A minibinder against a Streptomyces glycan-binding domain

The surface covered by the binder was a patch of beta strands bordered by loops, mixing aromatic and aliphatic side chains with charged ones. It belonged to an NADase-type glycan-binding domain-containing protein from Streptomyces, and the binder was a helical protein of 64 residues.

The target sequence: MNTAWSAARDHFAKRAQVTPDSAEASRSFDGHPPKVLFDKINNSWWGPGVSQSADGKWIEARFKEPTRLLDILITSGISTKASDLSEAALPHRMDAIIITADGKQTTRQITLDQVSGPQQRKFRAQNVVSVRFVIRSAFNVGADKQVSMAEIEFFTRAATSGT

The starting binder: MSPEERERIKAEMRRELEELRRAHPNPAEDGGFKAYIIYKHYKRALGTEDALELVKEVYPEVVA

This is the structural model for those sequences.
Amino acid sequence: MNTAWSAARDHFAKRAQVTPDSAEASRSFDGHPPKVLFDKINNSWWGPGVSQSADGKWIEARFKEPTRLLDILITSGISTKASDLSEAALPHRMDAIIITADGKQTTRQITLDQVSGPQQRKFRAQNVVSVRFVIRSAFNVGADKQVSMAEIEFFTRAATSGT
Amino acid sequence: MSPEERERIKAEMRRELEELRRAHPNPAEDGGFKAYIIYKHYKRALGTEDALELVKEVYPEVVA
Repeated sequence: MNTAWSAARDHFAKRAQVTPDSAEASRSFDGHPPKVLFDKINNSWWGPGVSQSADGKWIEARFKEPTRLLDILITSGISTKASDLSEAALPHRMDAIIITADGKQTTRQITLDQVSGPQQRKFRAQNVVSVRFVIRSAFNVGADKQVSMAEIEFFTRAATSGT
Repeated sequence: MSPEERERIKAEMRRELEELRRAHPNPAEDGGFKAYIIYKHYKRALGTEDALELVKEVYPEVVA
């Protein structure tokens, strides 16, 4: 039962999900902490609790051990539903600040589209201990809206199946 | 959901997987990861077993 499910997830494109050990943010809207981005519940969301583009606001994911990354999935807005997309401002560009086990820092730009559901981006890095996503611009900015994200998933190379 | 709606959703998923396999025939490249995204989207409506069965029917190489 769970084995069939796990095997299917482990073998899609030879990718395995990596869940961060912890997460923090520069600021969070009450009741919407950054950990909801990584709990695989698509109807919960994080936002910094500020209007406009939220330029400079950030989330940081930390991994328990140095981690190889290949891809990320980002779901913008408050849910995966297309009907909810207009309810929030959406991240457009973010800087991803990557810290590796040797203490080196690199920065990559992520550009997202104004769409519902997961957006895949190649995100190849070795020995990653943390990733900080810094918001730089947003779609759908409004006075009563905040930038929101529903989910972030990290992927590594799947190990050879134990079958 | 109604049986008609369920069959419509299955037909949509099947079409997306067929188009994916044609456009991305190498499961070790983008094909497998894009198949995971389609699977993740549709399992919410169809349940894990039915969604996975459709992936195996249309593009089995991505879950081998």

Every structure here was computed, and every verdict on binding came from a predicted rating of the interface, not from measurement. Each mutant was compared with the template, the best design up to that point. At the outset, the binder's second helix made most of the contacts.

The first mutant had glutamine in place of Arg44, a second-helix residue that hydrogen-bonded to the target's Thr80. Predicted binding was essentially unchanged, and the template stayed. Gln44 found no lasting partner, while the binder's Leu52 settled against the target's Trp5. The arginine's bond seemed dispensable.

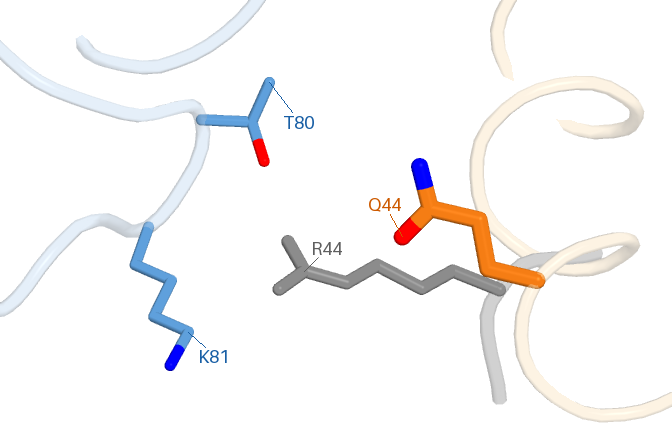
Glutamine in place of Arg44 near the target's Thr80 and Lys81, with the old side chain gray, the new one orange and target residues blue. Only one of the repeated predictions is pictured each time, with dashes for its possible hydrogen bonds; the text follows the consensus of the predictions, so the two can differ.

Next came glutamate in place of Lys40, which formed salt bridges from the same helix to the target's Glu151 and Glu153. This mutant ranked lower and was dropped. It could not be placed reliably on the target, probably because a third carboxylate would repel the other two.

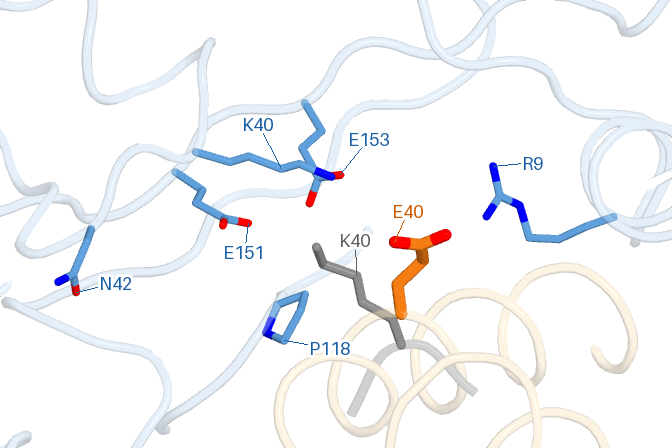
Glutamate in place of Lys40, with the target's Pro118, Glu151 and Glu153.

Glutamine in place of Arg44 then returned, together with arginine in place of Lys43, which had no regular target contact. The pair was predicted to strengthen binding and became the template. Neither new side chain held on to the target. Since Gln44 alone had been neutral, Arg43 or the combination presumably mattered, but the contacts did not show how.

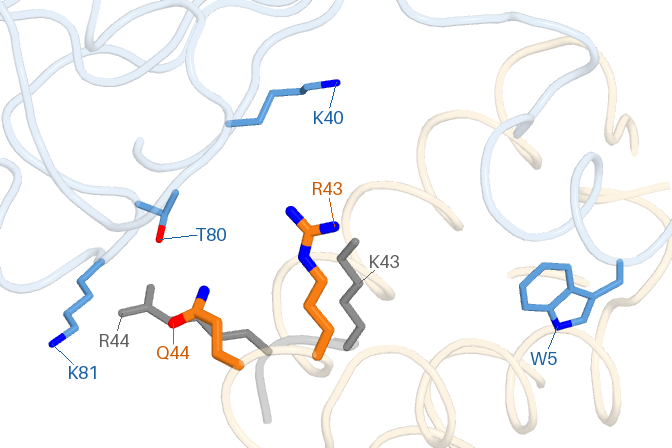
Arginine in place of Lys43 and glutamine in place of Arg44, with the target's Trp5, Thr80 and Lys81.

Another mutant combined glutamine in place of Glu29, valine in place of Gly32, and asparagine in place of both Phe33 and Val63. Phe33, in the second helix, had lain against the target's Ala13, Arg15, Asp71, Leu73, Gln120 and Phe155. Val63, in the tail, had rested on the target's Phe12, and the other two only grazed the surface. Predicted binding was far weaker, and the mutant was discarded. The binder sat differently, with Val32 on the target's Ala8, His11 and Gln120, Asn63 on its Trp5, and Asn33 bonded to its Gln120 backbone. Losing the well-packed ring was a likely cause, though not an isolated one.

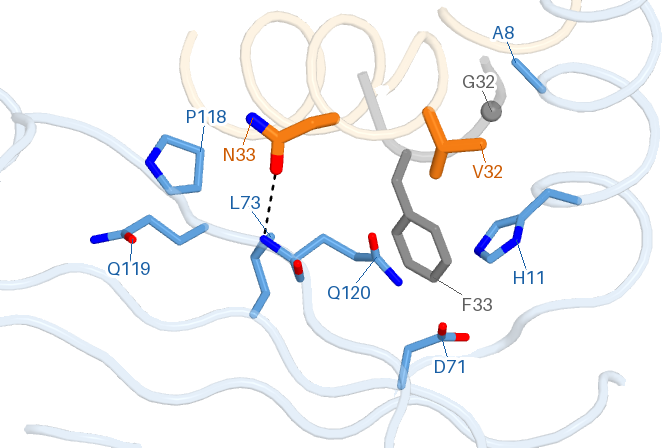
Asparagine in place of Phe33 and valine in place of Gly32, with the target's Ala8, His11, Leu73 and Gln120.

Leucine in place of Pro27 was paired with proline in place of Val55. The loop residue Pro27 had brushed the target's Ala13, and Val55 had reached its Phe12 from the third helix. The mutant came out far behind in the prediction and was left aside. No trustworthy pose emerged; a proline within a helix may have disrupted the fold.

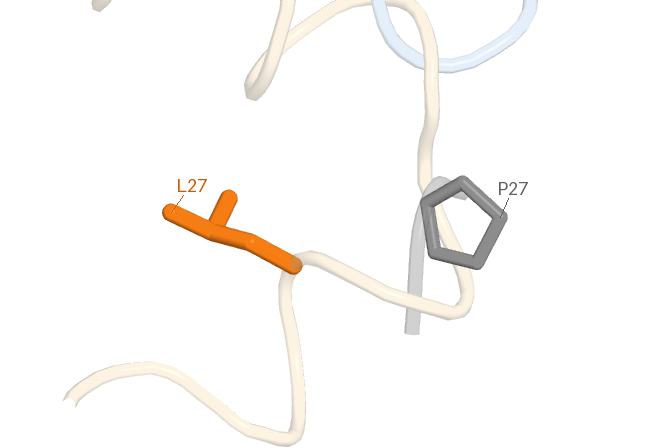
Leucine in place of Pro27, overlaid on the template's pose, with no target residue near enough to draw.

In the loop before the second helix, glutamine went in place of Ala28, which had skimmed the target's Ala13 and Arg15. This was a better predicted binder and took over as the template. Gln28 lay against the target's Lys14, suggesting that the longer side chain reached surface that alanine could not.

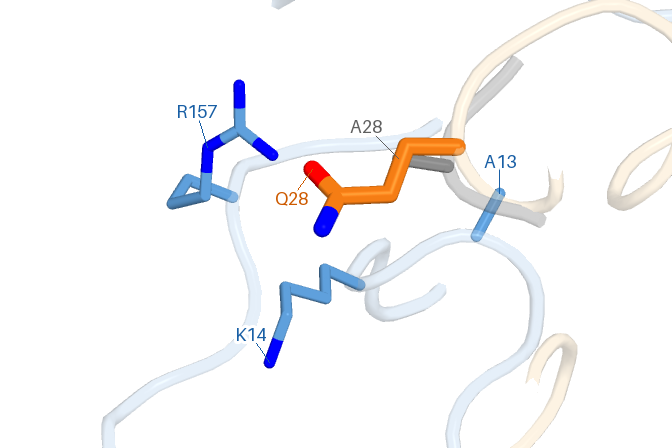
Glutamine in place of Ala28, with the target's Ala13, Lys14 and Arg157.

The third helix then received arginine in place of Lys56, a residue just within reach of the target's Ala8. The mutant ranked level with the template, which was retained. Arg56 made the same marginal contact, and a new salt bridge from the binder's Glu29 to the target's Arg15 brought no evident gain.

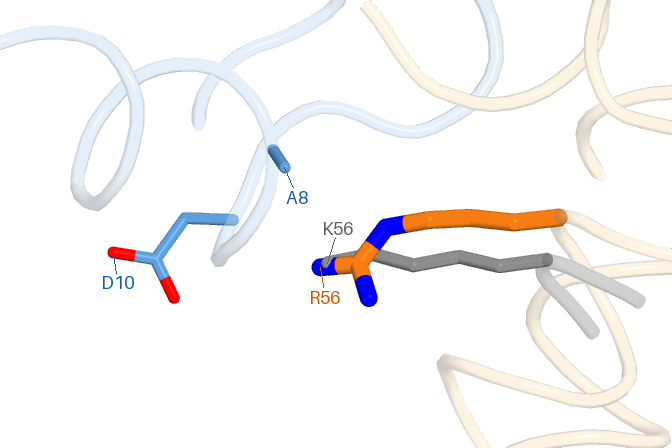
Arginine in place of Lys56, with the target's Ala8 and Asp10.

Serine in place of Phe33, isoleucine in place of Ala35, arginine in place of Lys40 and serine in place of Ala64 came together. Phe33 and Lys40 had held their usual partners, Ala35 had packed against the target's Phe12, and Ala64 had grazed its Lys14. The set was predicted to weaken binding greatly and went no further. The model found no convincing placement. Serine could hardly fill the ring's space, though the other mutations may have contributed.

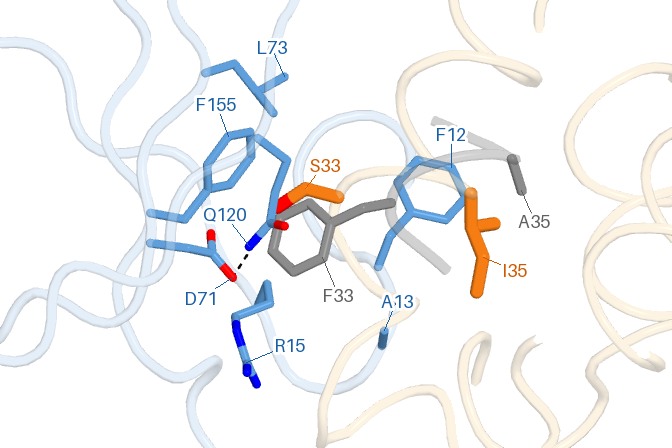
Serine in place of Phe33 and isoleucine in place of Ala35, with the target's Phe12, Arg15, Leu73 and Phe155.

Then came glutamate in place of Tyr36, a second-helix residue that packed against the target's Phe12, Leu73, Glu153 and Phe155 and hydrogen-bonded to its Gln17 and Glu153. The mutant ranked far lower and was rejected. Its pose was uncertain. Glutamate probably both removed the aromatic packing and brought a negative charge up to the target's Glu153.

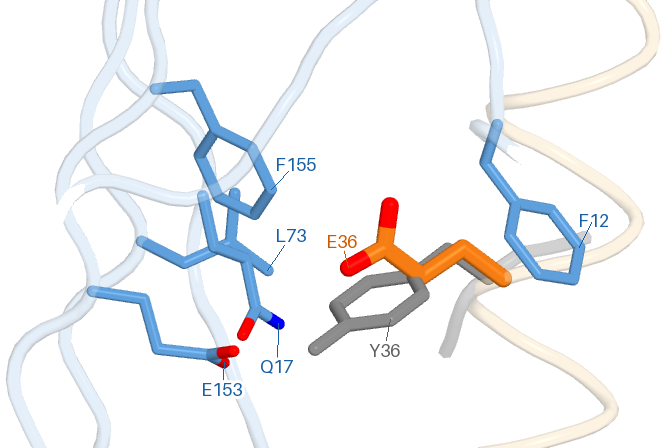
Glutamate in place of Tyr36, overlaid on the template's pose, with the target's Phe12, Gln17, Leu73, Glu153 and Phe155.

The next mutant carried alanine in place of Arg21, arginine in place of Pro27, leucine in place of Ala35 and phenylalanine in place of Tyr39. Arg21, in the first helix, had no steady contact, Pro27 brushed the target's Ala13, and the other two sat on its Phe12. Predicted binding hardly moved, so the template stood. The binder shifted, bringing Arg27 onto the target's Phe12 and Phe39 onto its Trp5, while Leu35 and Tyr36 drew back from that Phe12. Gains and losses apparently balanced.

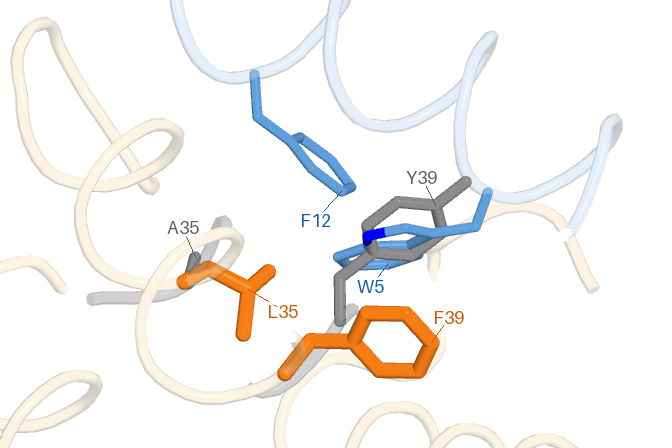
Phenylalanine in place of Tyr39 and leucine in place of Ala35, with the target's Trp5 and Phe12.

Valine was put in place of Ala51, a third-helix residue without a stable target contact. It came out ahead in the prediction and was carried forward. Val51 made no such contact either, but the pose shifted. The binder's Lys34 and Ile37 engaged the target's Gln120, and Tyr39 met its Trp5, while packing on the target's Phe12, Ala13 and Lys14 diminished. The effect was presumably indirect, perhaps through the packing of the binder's helices.

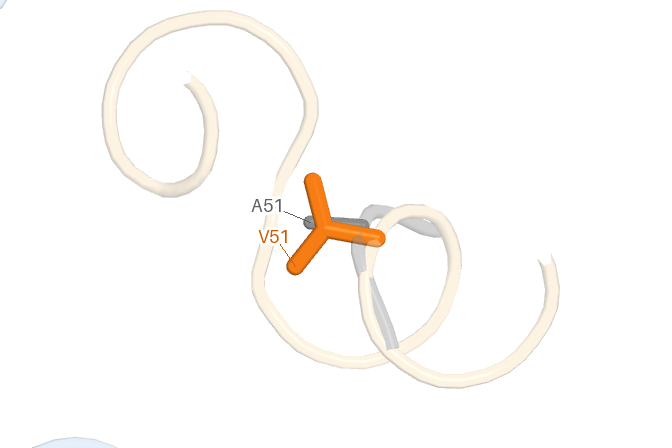
Valine in place of Ala51, with the old binder overlaid on the new pose and no target residue near enough to draw.

Glutamate in place of Asp30, at the start of the second helix, was combined with arginine in place of Glu53, isoleucine in place of Val55 and leucine in place of Ala64. Of the old residues only Val55 touched the target steadily, now at Trp5. The mutant ranked higher and became the template. Glu30 formed a salt bridge with the target's Arg15, Leu64 grazed its Arg9 and Phe12, and binder positions 55 and 63 let go of its Trp5. Glutamate's extra reach was a plausible explanation, but was not tested alone.

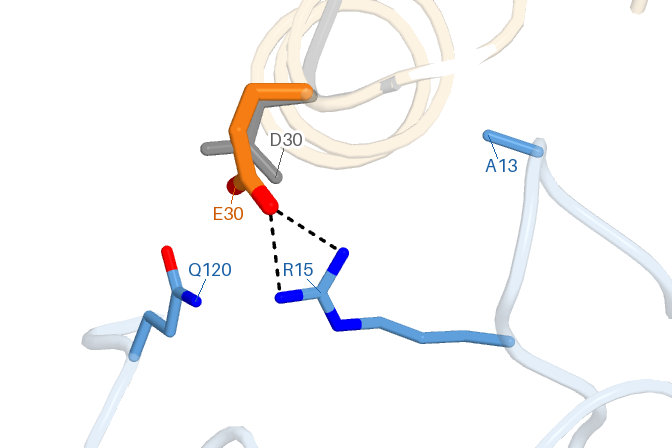
Glutamate in place of Asp30, with the target's Ala13, Arg15 and Gln120.

Glycine in place of Gln28 was tried with histidine in place of Gln44. By now Gln28 only skimmed the target's Ala13 and Lys14, whereas Gln44 packed against its Asn42, Thr80 and Lys81 and hydrogen-bonded to Thr80 through that residue's side chain and backbone. This was a much poorer predicted binder and was not kept. Gly28 lost contact, and His44 turned to the target's Asn43 and Lys81. The lost Thr80 bonds, a looser binder loop, or both could have been responsible.

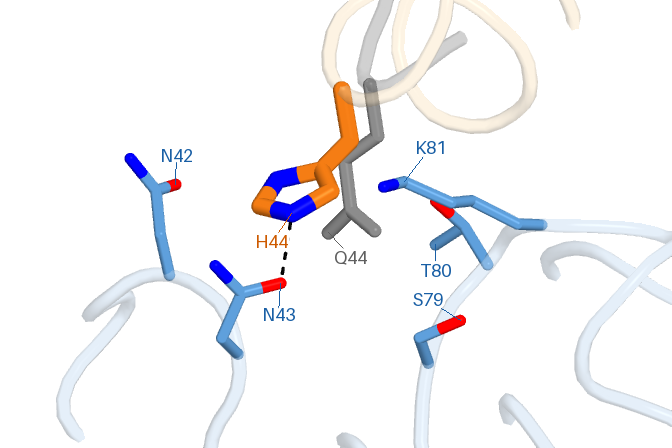
Histidine in place of Gln44, with the target's Asn42, Asn43, Thr80 and Lys81.

Along the second helix, one mutant had leucine in place of Lys34, valine in place of Lys40, threonine in place of His41 and glutamine in place of Ala45. Lys34 had bonded to the target's Gln120, Lys40 to its glutamate pair and Thr80, and His41 to its Thr80 and Ser116; Ala45 had rested on its Lys81. Predicted binding was much weaker, and the template remained. No dependable pose was found, presumably because so many polar links vanished at once.

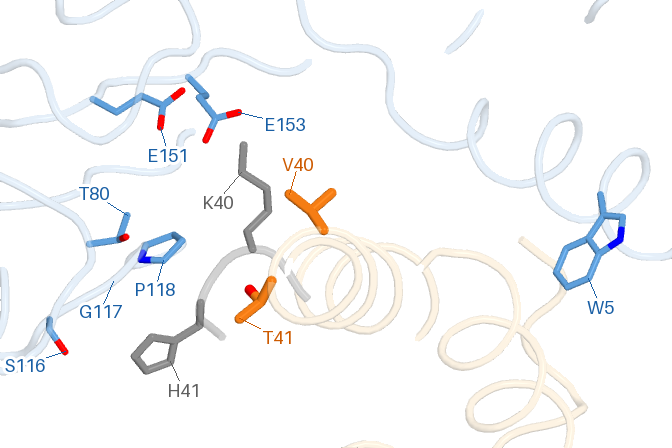
Threonine in place of His41 and valine in place of Lys40, with the target's Thr80, Ser116, Pro118, Glu151 and Glu153.

Tryptophan in place of Lys34 altered only the residue that hydrogen-bonded to the target's Gln120. It fell far behind in the prediction and was abandoned. Trp34 packed against that glutamine without the bond, and the binder's Phe33 came off the target's Leu73. The bulky ring may have disturbed its neighbor's seating.

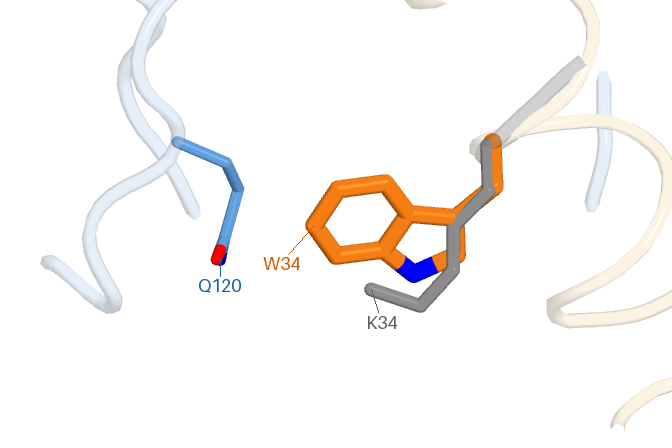
Tryptophan in place of Lys34, with the target's Gln120.

Glutamine was tried in place of His41, which lay along the target's Ser116, Gly117 and Pro118 and hydrogen-bonded to its Ser116 and Thr80. The mutation was predicted to weaken binding and was not adopted. Gln41 only brushed the target, and the binder's Phe33 and Ile37 lost the target's Leu73 and Pro118, respectively. A flexible amide apparently fitted this loop less well than a flat ring.

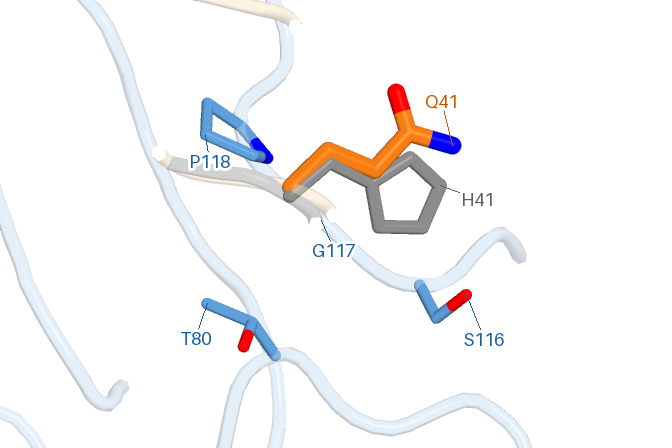
Glutamine in place of His41, with the target's Thr80, Ser116, Gly117 and Pro118.

Arginine in place of Phe33 was joined with glutamate in place of Lys40. The ring had covered the target's Leu73 and Phe155 and their neighbors, and the lysine had bridged its Glu151 and Glu153. The mutant ranked far lower and was discarded. It had no credible pose. Glu40 had already been unfavorable alone, and Arg33 probably added a charge to a largely nonpolar site beside the target's Arg15.

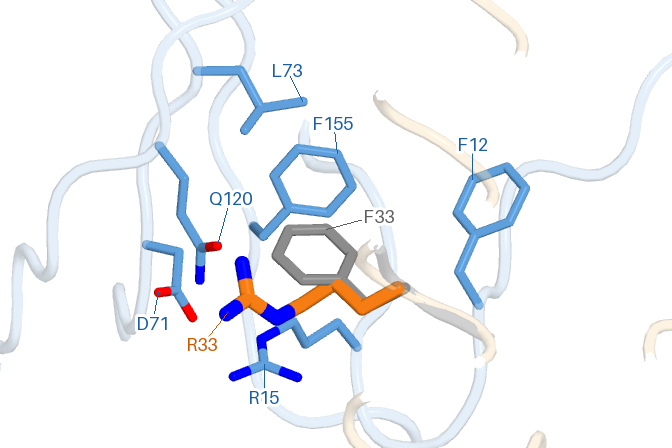
Arginine in place of Phe33, overlaid on the template's pose, with the target's Arg15, Asp71, Leu73 and Phe155.

The best design was thus the template carrying Gln28, Glu30, Arg43, Gln44, Val51, Arg53, Ile55 and Leu64. It was a far better predicted binder than the start, with a confidently modelled interface.

Its sequence: MSPEERERIKAEMRRELEELRRAHPNPQEEGGFKAYIIYKHYRQALGTEDVLRLIKEVYPEVVL

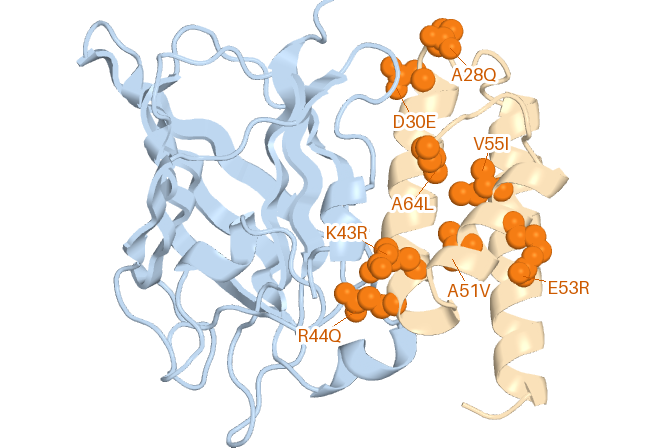
The whole final complex, with the target pale blue, the binder pale orange and side chains differing from the start as orange spheres.

Overall, the predictions favored an interface carried by the binder's second helix. They favored aromatic rings at positions 33 and 36 over the target's Leu73 and Phe155, with Tyr36 also hydrogen-bonding to its Gln17 and Glu153, and Ile37 packed alongside. They preferred Lys40 facing the target's Glu151 and Glu153, Lys34 bonding to its Gln120, and His41 against its loop from Ser116 to Pro118. Gln44 at the target's Thr80 and Glu30 opposite its Arg15 belonged to the favored arrangement, though their individual worth was less certain. Gln28 and Val51 each helped the prediction, the latter without steadily touching the target.

The predictions disfavored acids at binder positions 36 and 40, tryptophan at 34 and glutamine at 41. Mutants with a polar residue at 33 or a proline in the third helix also ranked far lower, although those mutations always came with others.